Shaping a nanobody against PatD

A lone tyrosine is the only aromatic residue at this site on PatD, a cyanobacterial heterocyst frequency control protein. Around it lie glutamine-rich helical surfaces and an acidic loop.

Target sequence: MLPDLYYQCYQKLSELLKGIQQAATAPEVNPPRLRQNVLAAQQYFQQQIASLDSQDIDPAVESRVRSLQTEISKQFNLLIMDVTFLQAARQPQTLQTRQQQITQRLQTLLSYCEAILSLDKVDKGDKGDKGD

Starting nanobody: QVQLQESGGGLVQAGGSLRLSCAASGSVSRIKLMGWYRQAPGKEREFVAGITKNDFTLYADSVKGRFTISRDNDTVYLQMNSLKPEDTAVYYCAASLRSSSFRASYMAYWGQGTQVTVSS

The two are predicted to dock like this:
Amino acid sequence: MLPDLYYQCYQKLSELLKGIQQAATAPEVNPPRLRQNVLAAQQYFQQQIASLDSQDIDPAVESRVRSLQTEISKQFNLLIMDVTFLQAARQPQTLQTRQQQITQRLQTLLSYCEAILSLDKVDKGDKGDKGD
Amino acid sequence: QVQLQESGGGLVQAGGSLRLSCAASGSVSRIKLMGWYRQAPGKEREFVAGITKNDFTLYADSVKGRFTISRDNDTVYLQMNSLKPEDTAVYYCAASLRSSSFRASYMAYWGQGTQVTVSS
């Protein structure tokens, strides 16, 4: 299904997103640092995942992978807007609403990563490839 | 075609450091990733560390935090710190024309190997 380097890259993206989610729900949220972390995760996705060769992707799942990548890219753009609005918020109820929106968007991004990570690998690596 | 030449191996005391180099020559523009592999006597060759053309790096769990892979043009380096006797092996450089996997079966070109020996 997917080459194993794709799985490695998406596992790293999931770790970055979980770190951002932990920071976004912490009692002492730091909006400028949160925004920097979101930008770094978006840059990681664009540089390391979206640029991977697609020629080794199983044609049976290629359309689903491309659709999920498009949705991830869209959600990153929206997440950057969310943390920018958090940084500008002044009222406690507005702050809480922005944090809830950020948390929901991060959960959506994590669900897309899980959908990718649930696909079978193209090369399972548990037979004939042990020792790699 | 592509030729890979390793250098920098040798004998070192446990806790010491070595830096391996792998120079690629020939048709190098088609290389998508390079990696280091090692084989100890009586064991199968295993992945150590790899680097893609976009500088994504991956490490085997047994070397994380001790080894660092880096790239300068067509030369790839492996900085090996805090060496242990179990790191003793012949270290091989390899290159792939595909960006999908660091598995040894995906490597199109292999170097001749350089011996690393770590004494206690």

All structures and binding changes here come from a computer model, not from measurements. Numbering runs sequentially along each chain, with no antibody scheme. Every substitution is in the nanobody, and each variant is built on and compared with the template, the best design so far.

1. Briefly: N54F and binding? Prediction: Improves it greatly. In CDR2, N54 hydrogen-bonds to target Q48 and S51, whereas phenylalanine packs against both and Q47. Binder T52 also gains a hydrogen bond to target Q48, and binder L33 reaches target L5. The glutamines' carbon stems probably make a good bed for a ring. This becomes the template.

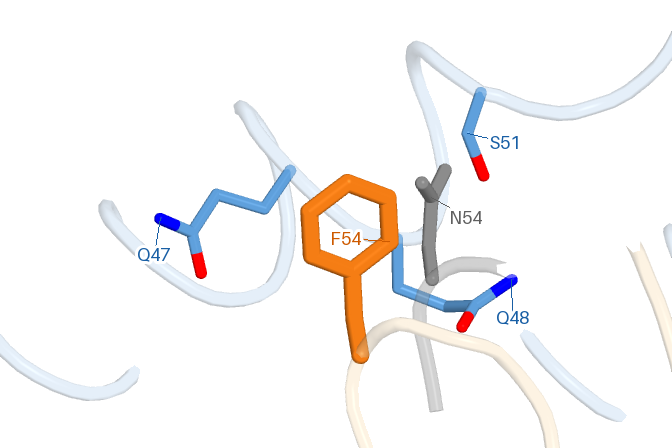
N54F beside target Q47, Q48 and S51, with the old side chain gray, the new one orange and target residues blue. The close-ups each come from a single predicted structure, whose polar contacts are dashed; the description keeps to bonds found in a majority of the models.

2. Gain, loss or no change from K32H+S100W? Prediction: A large loss. K32 only grazes target D53, but S100, in CDR3, sits against target P3 and hydrogen-bonds to D56 and the L5 backbone. The variant cannot be placed reliably, and neither substitution can be singled out.

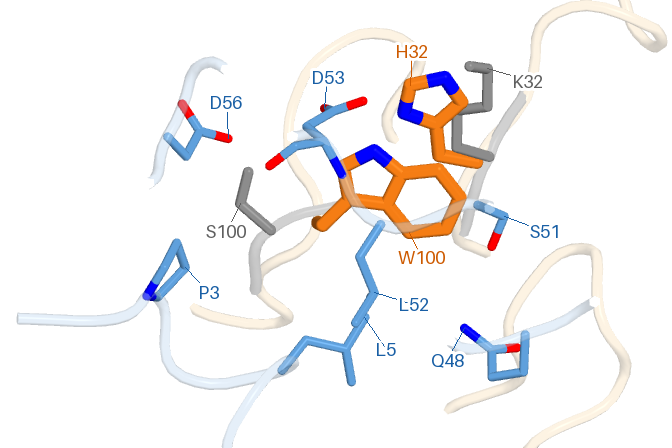
K32H+S100W overlaid on the template's pose, near target P3, L5, D53 and D56.

3. How does S101Y change binding? Prediction: It erodes binding sharply. S101 hydrogen-bonds to target D4, and tyrosine may hold its hydroxyl too far out to do likewise. No dependable pose emerges to confirm this.

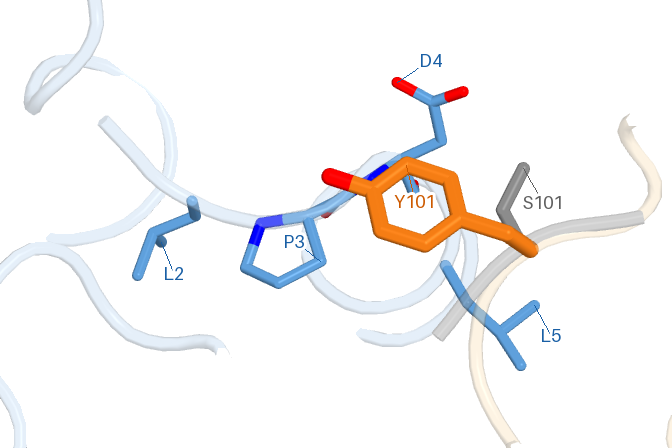
S101Y overlaid on the template's pose, near target P3, D4 and L5.

4. What does L58I+R98F+S100G do to binding? Prediction: Impairs it severely, leaving the pose uncertain. The binder gives up R98's salt bridge and S100's hydroxyl, both directed at target D56, and reshapes its contact with target Q8. Depriving the aspartate of partners is a plausible cause.

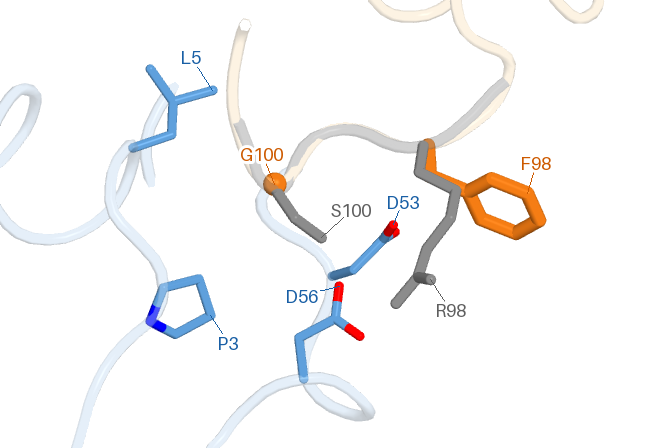
R98F+S100G overlaid on the template's pose, near target P3, L5, D53 and D56.

5. Gain, loss or no change from V28I+F54N+S105E? Prediction: A large loss, with no reliable placement. Binder V28 and S105 have no lasting contacts, so suspicion falls on removing the ring that covers target Q47, Q48 and S51.

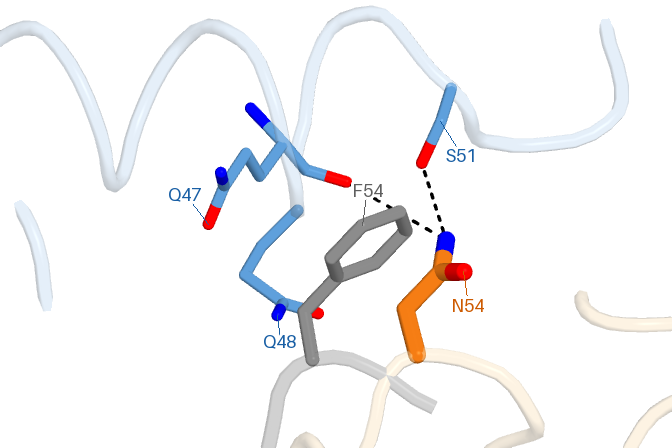
F54N beside target Q47, Q48 and S51.

6. How does L58D+S100A+R103Y change binding? Prediction: It weakens binding greatly. A charge replaces the leucine against target Q8, the hydroxyl bonded to target D56 disappears, and so does a positive charge near target D4. Any of these could explain the unsettled pose.

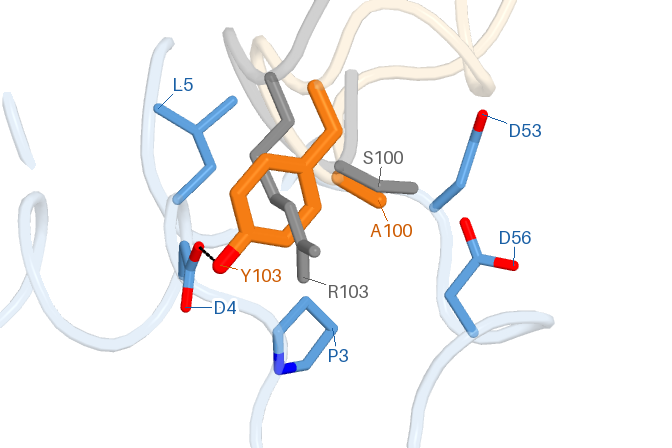
S100A+R103Y beside target P3, D4, L5 and D56.

7. Briefly: S100H and binding? Prediction: Impairs it severely. Histidine may be unable to reproduce serine's close fit with target P3, L5 and D56 in this template, though without a trustworthy pose that remains a guess.

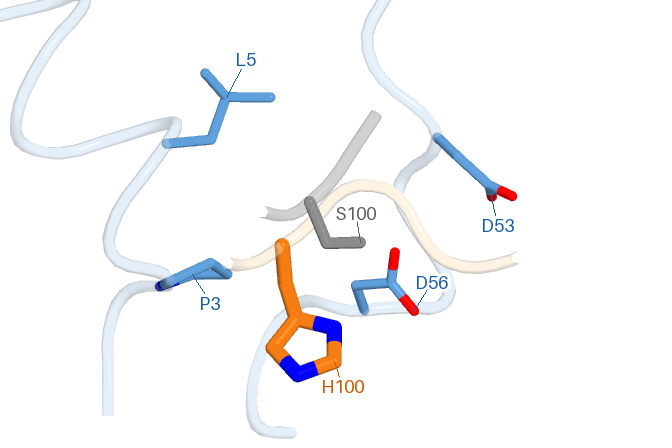
S100H beside target P3, L5, D53 and D56.

8. Gain, loss or no change from V28T+S99N? Prediction: A gain. S99 hydrogen-bonds to target D53 and the S51 backbone. Asparagine keeps backbone links to both, adds a bond to the S51 side chain and rests against target L52. Binder L33 and S100 lose packing against target L5 and D56, respectively. Position 28 makes no steady contact, so the longer amide is the likelier contributor. Both substitutions carry forward.

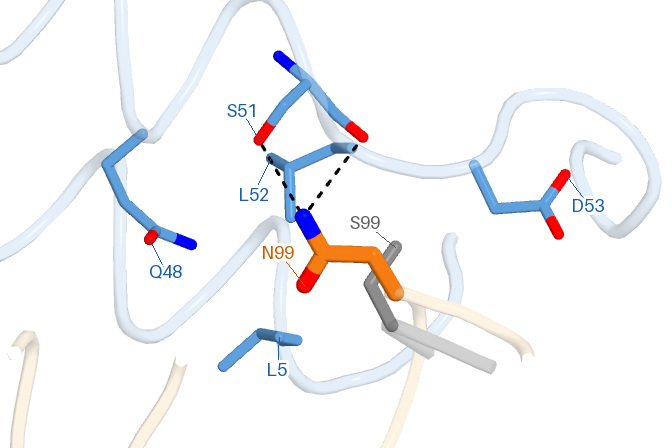
S99N beside target Q48, S51, L52 and D53.

9. How does L33G+F56W+Y106N change binding? Prediction: It erodes binding sharply, and no clear pose remains. Binder F56 nestles among target L5, Q8, C9, K12, Q48 and that lone tyrosine, Y44, where tryptophan may be too large. Binder L33 and Y106 merely brush target L5 and D56, but their replacement could matter too.

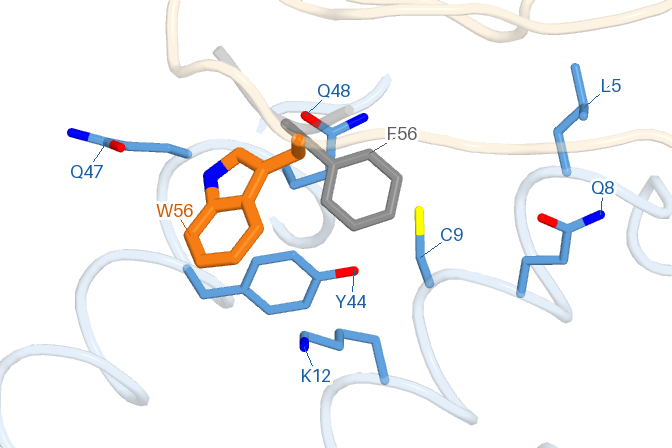
F56W among target L5, Q8, C9, K12, Y44 and Q48.

10. What does Y106N alone do to binding? Prediction: Impairs it. The tyrosine's faint contact with target D56 disappears. So small a contact hardly explains the loss; perhaps the ring also supports CDR3.

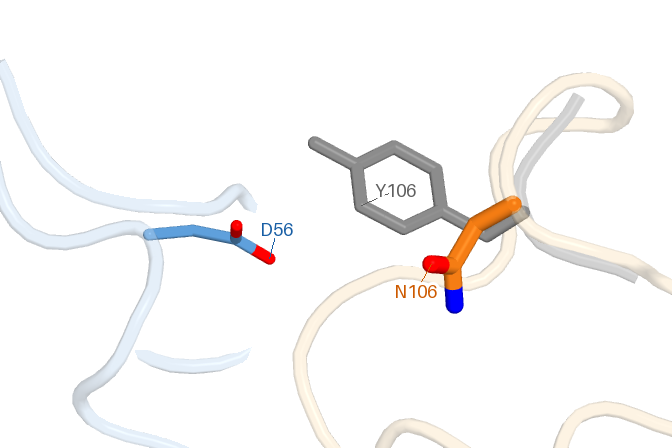
Y106N beside target D56.

11. Gain, loss or no change from F102K? Prediction: A large loss. F102 lies against target L5, a hydrophobic pairing that charged lysine probably serves poorly. The variant finds no convincing pose.

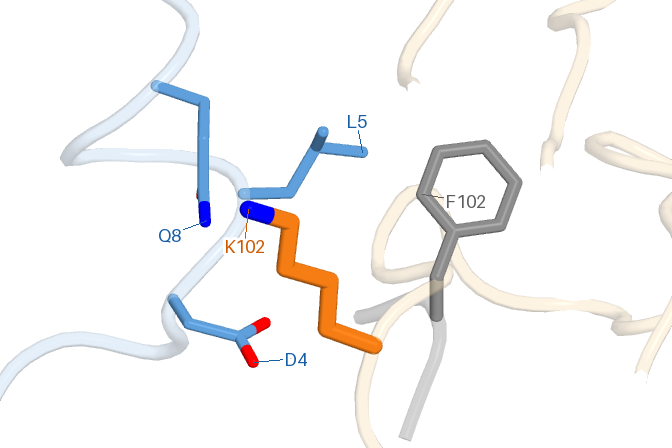
F102K overlaid on the template's pose, near target D4, L5 and Q8.

12. How does L58R+Y106S change binding? Prediction: It weakens binding greatly. A long, charged side chain replaces the leucine on target Q8, and the ring near target D56 goes. With placement uncertain, either or both may be responsible.

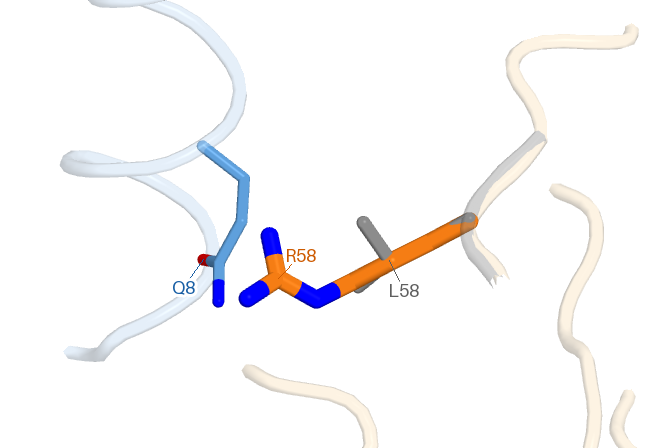
L58R overlaid on the template's pose, near target Q8.

13. Briefly: Y106W and binding? Prediction: Essentially no effect. Tryptophan packs against target D56, which tyrosine only skims, yet the two aromatics seem to serve about equally. The template keeps Y106.

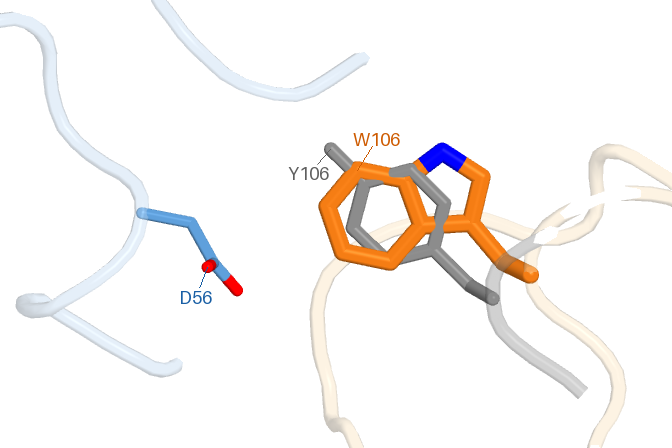
Y106W beside target D56.

14. Gain, loss or no change from T57I+S100Y+S105E? Prediction: A gain. Y100 gives up serine's hydrogen bonds to target L5 and D56, stays against P3 and adds packing with D53. Binder N99 gains hydrogen bonds to target Q48. Tyrosine often pairs well with proline, but positions 57 and 105, despite lacking steady contacts, could help indirectly. All three substitutions join the template.

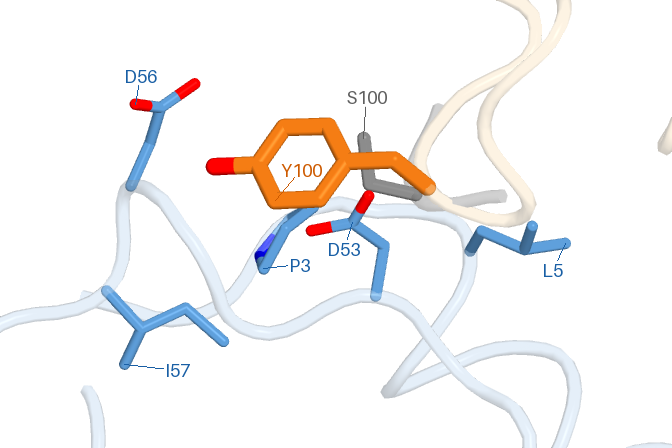
S100Y beside target P3, L5, D53 and D56.

15. How does F54V+L58I+N99Y change binding? Prediction: It erodes binding sharply. V54 trades packing on target Q47 and Q48 for a backbone hydrogen bond, while I58 still meets target Q8. Y99 contacts target L5, L52 and D56 but drops the bonds to Q48, S51 and D53. Binder T52 and F56 lose target Q48 and K12, respectively. New contacts elsewhere apparently cannot compensate.

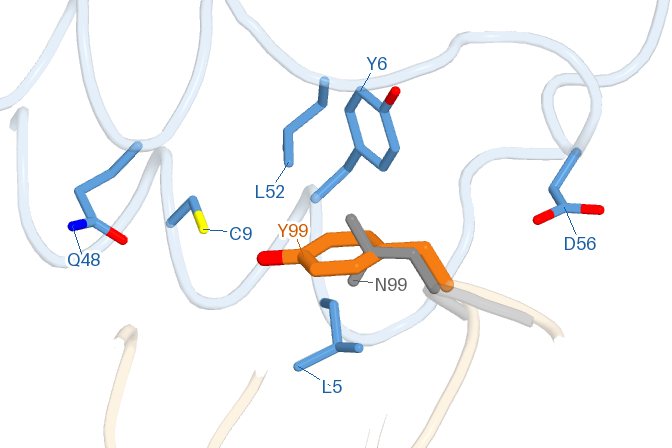
N99Y near target L5, Q48, L52 and D56, with the template overlaid on the variant's pose.

16. What does L33E+F54L+F56Y do to binding? Prediction: Impairs it severely, with no credible pose. It puts a charge near target L5, removes the ring on target Q47 and Q48, and adds a hydroxyl to the ring beside target Y44. Each could disturb the packing.

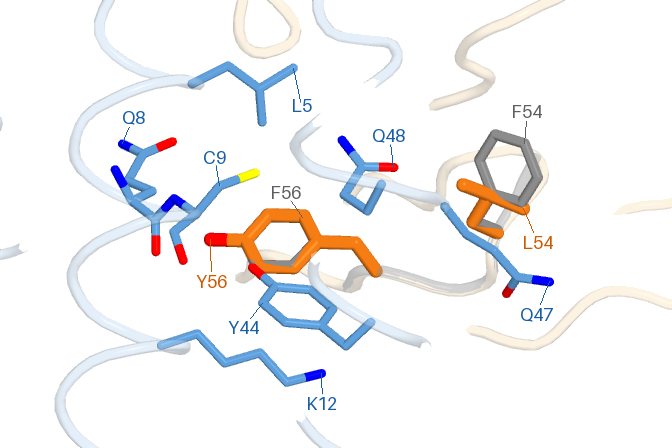
F54L+F56Y overlaid on the template's pose, near target L5, C9, Y44, Q47 and Q48.

17. Gain, loss or no change from F54N+N99S+Y100A? Prediction: A large loss. N54 recovers its hydrogen bonds to target Q48 and S51, and A100 restores the backbone link to target L5. But S99 swaps asparagine's network for a backbone bond to target D56, and binder T52 and F56 again lose target Q48 and K12. The restored bonds seem a poor exchange for that network and two rings.

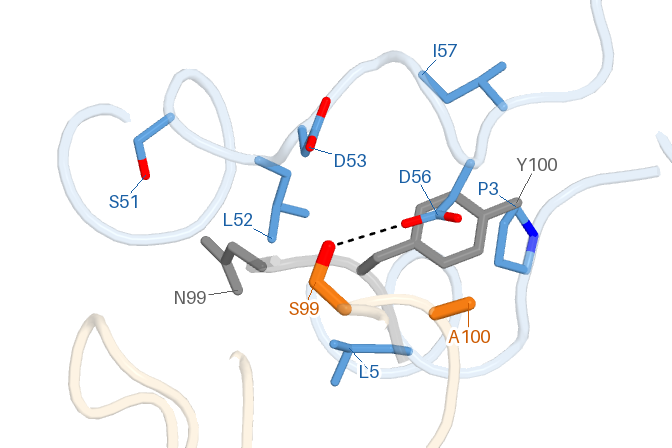
N99S+Y100A beside target P3, L5, S51, D53 and D56.

The best design is variant 14, which carries V28T+N54F+T57I+S99N+S100Y+S105E and is predicted to bind far better than the starting nanobody.

Final sequence: QVQLQESGGGLVQAGGSLRLSCAASGSTSRIKLMGWYRQAPGKEREFVAGITKFDFILYADSVKGRFTISRDNDTVYLQMNSLKPEDTAVYYCAASLRNYSFRAEYMAYWGQGTQVTVSS

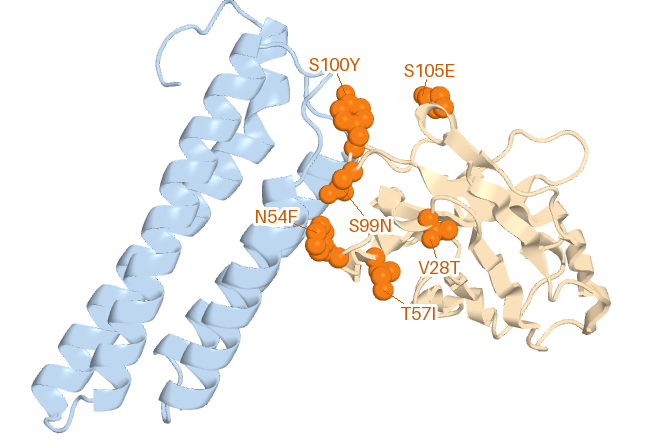
The final complex, with the target pale blue, the binder pale orange and side chains that differ from the start as orange spheres.

What does PatD want from a binder? On its helices, the predictions favor nonpolar packing from CDR2: F54 across target Q47 and Q48, F56 beside target Y44, and L58 on target Q8, supported by T52's hydrogen bond to target Q48. Of all the gains, only that from N54F is isolated to one substitution.

In CDR3, they favor a positive R98 facing target D53 and D56, an amide at 99 linking target Q48, S51 and D53, a hydrophobic F102 on target L5, and an aromatic at 106. Binder position 100 seems to depend on context: tyrosine fits against target P3 in the final design, while histidine fares badly in an earlier template.

The predictions argue against lysine at binder position 102, tyrosine at 101 and asparagine at 106. Every variant that replaces F54, F56 or L58 also does much worse, although always alongside other substitutions.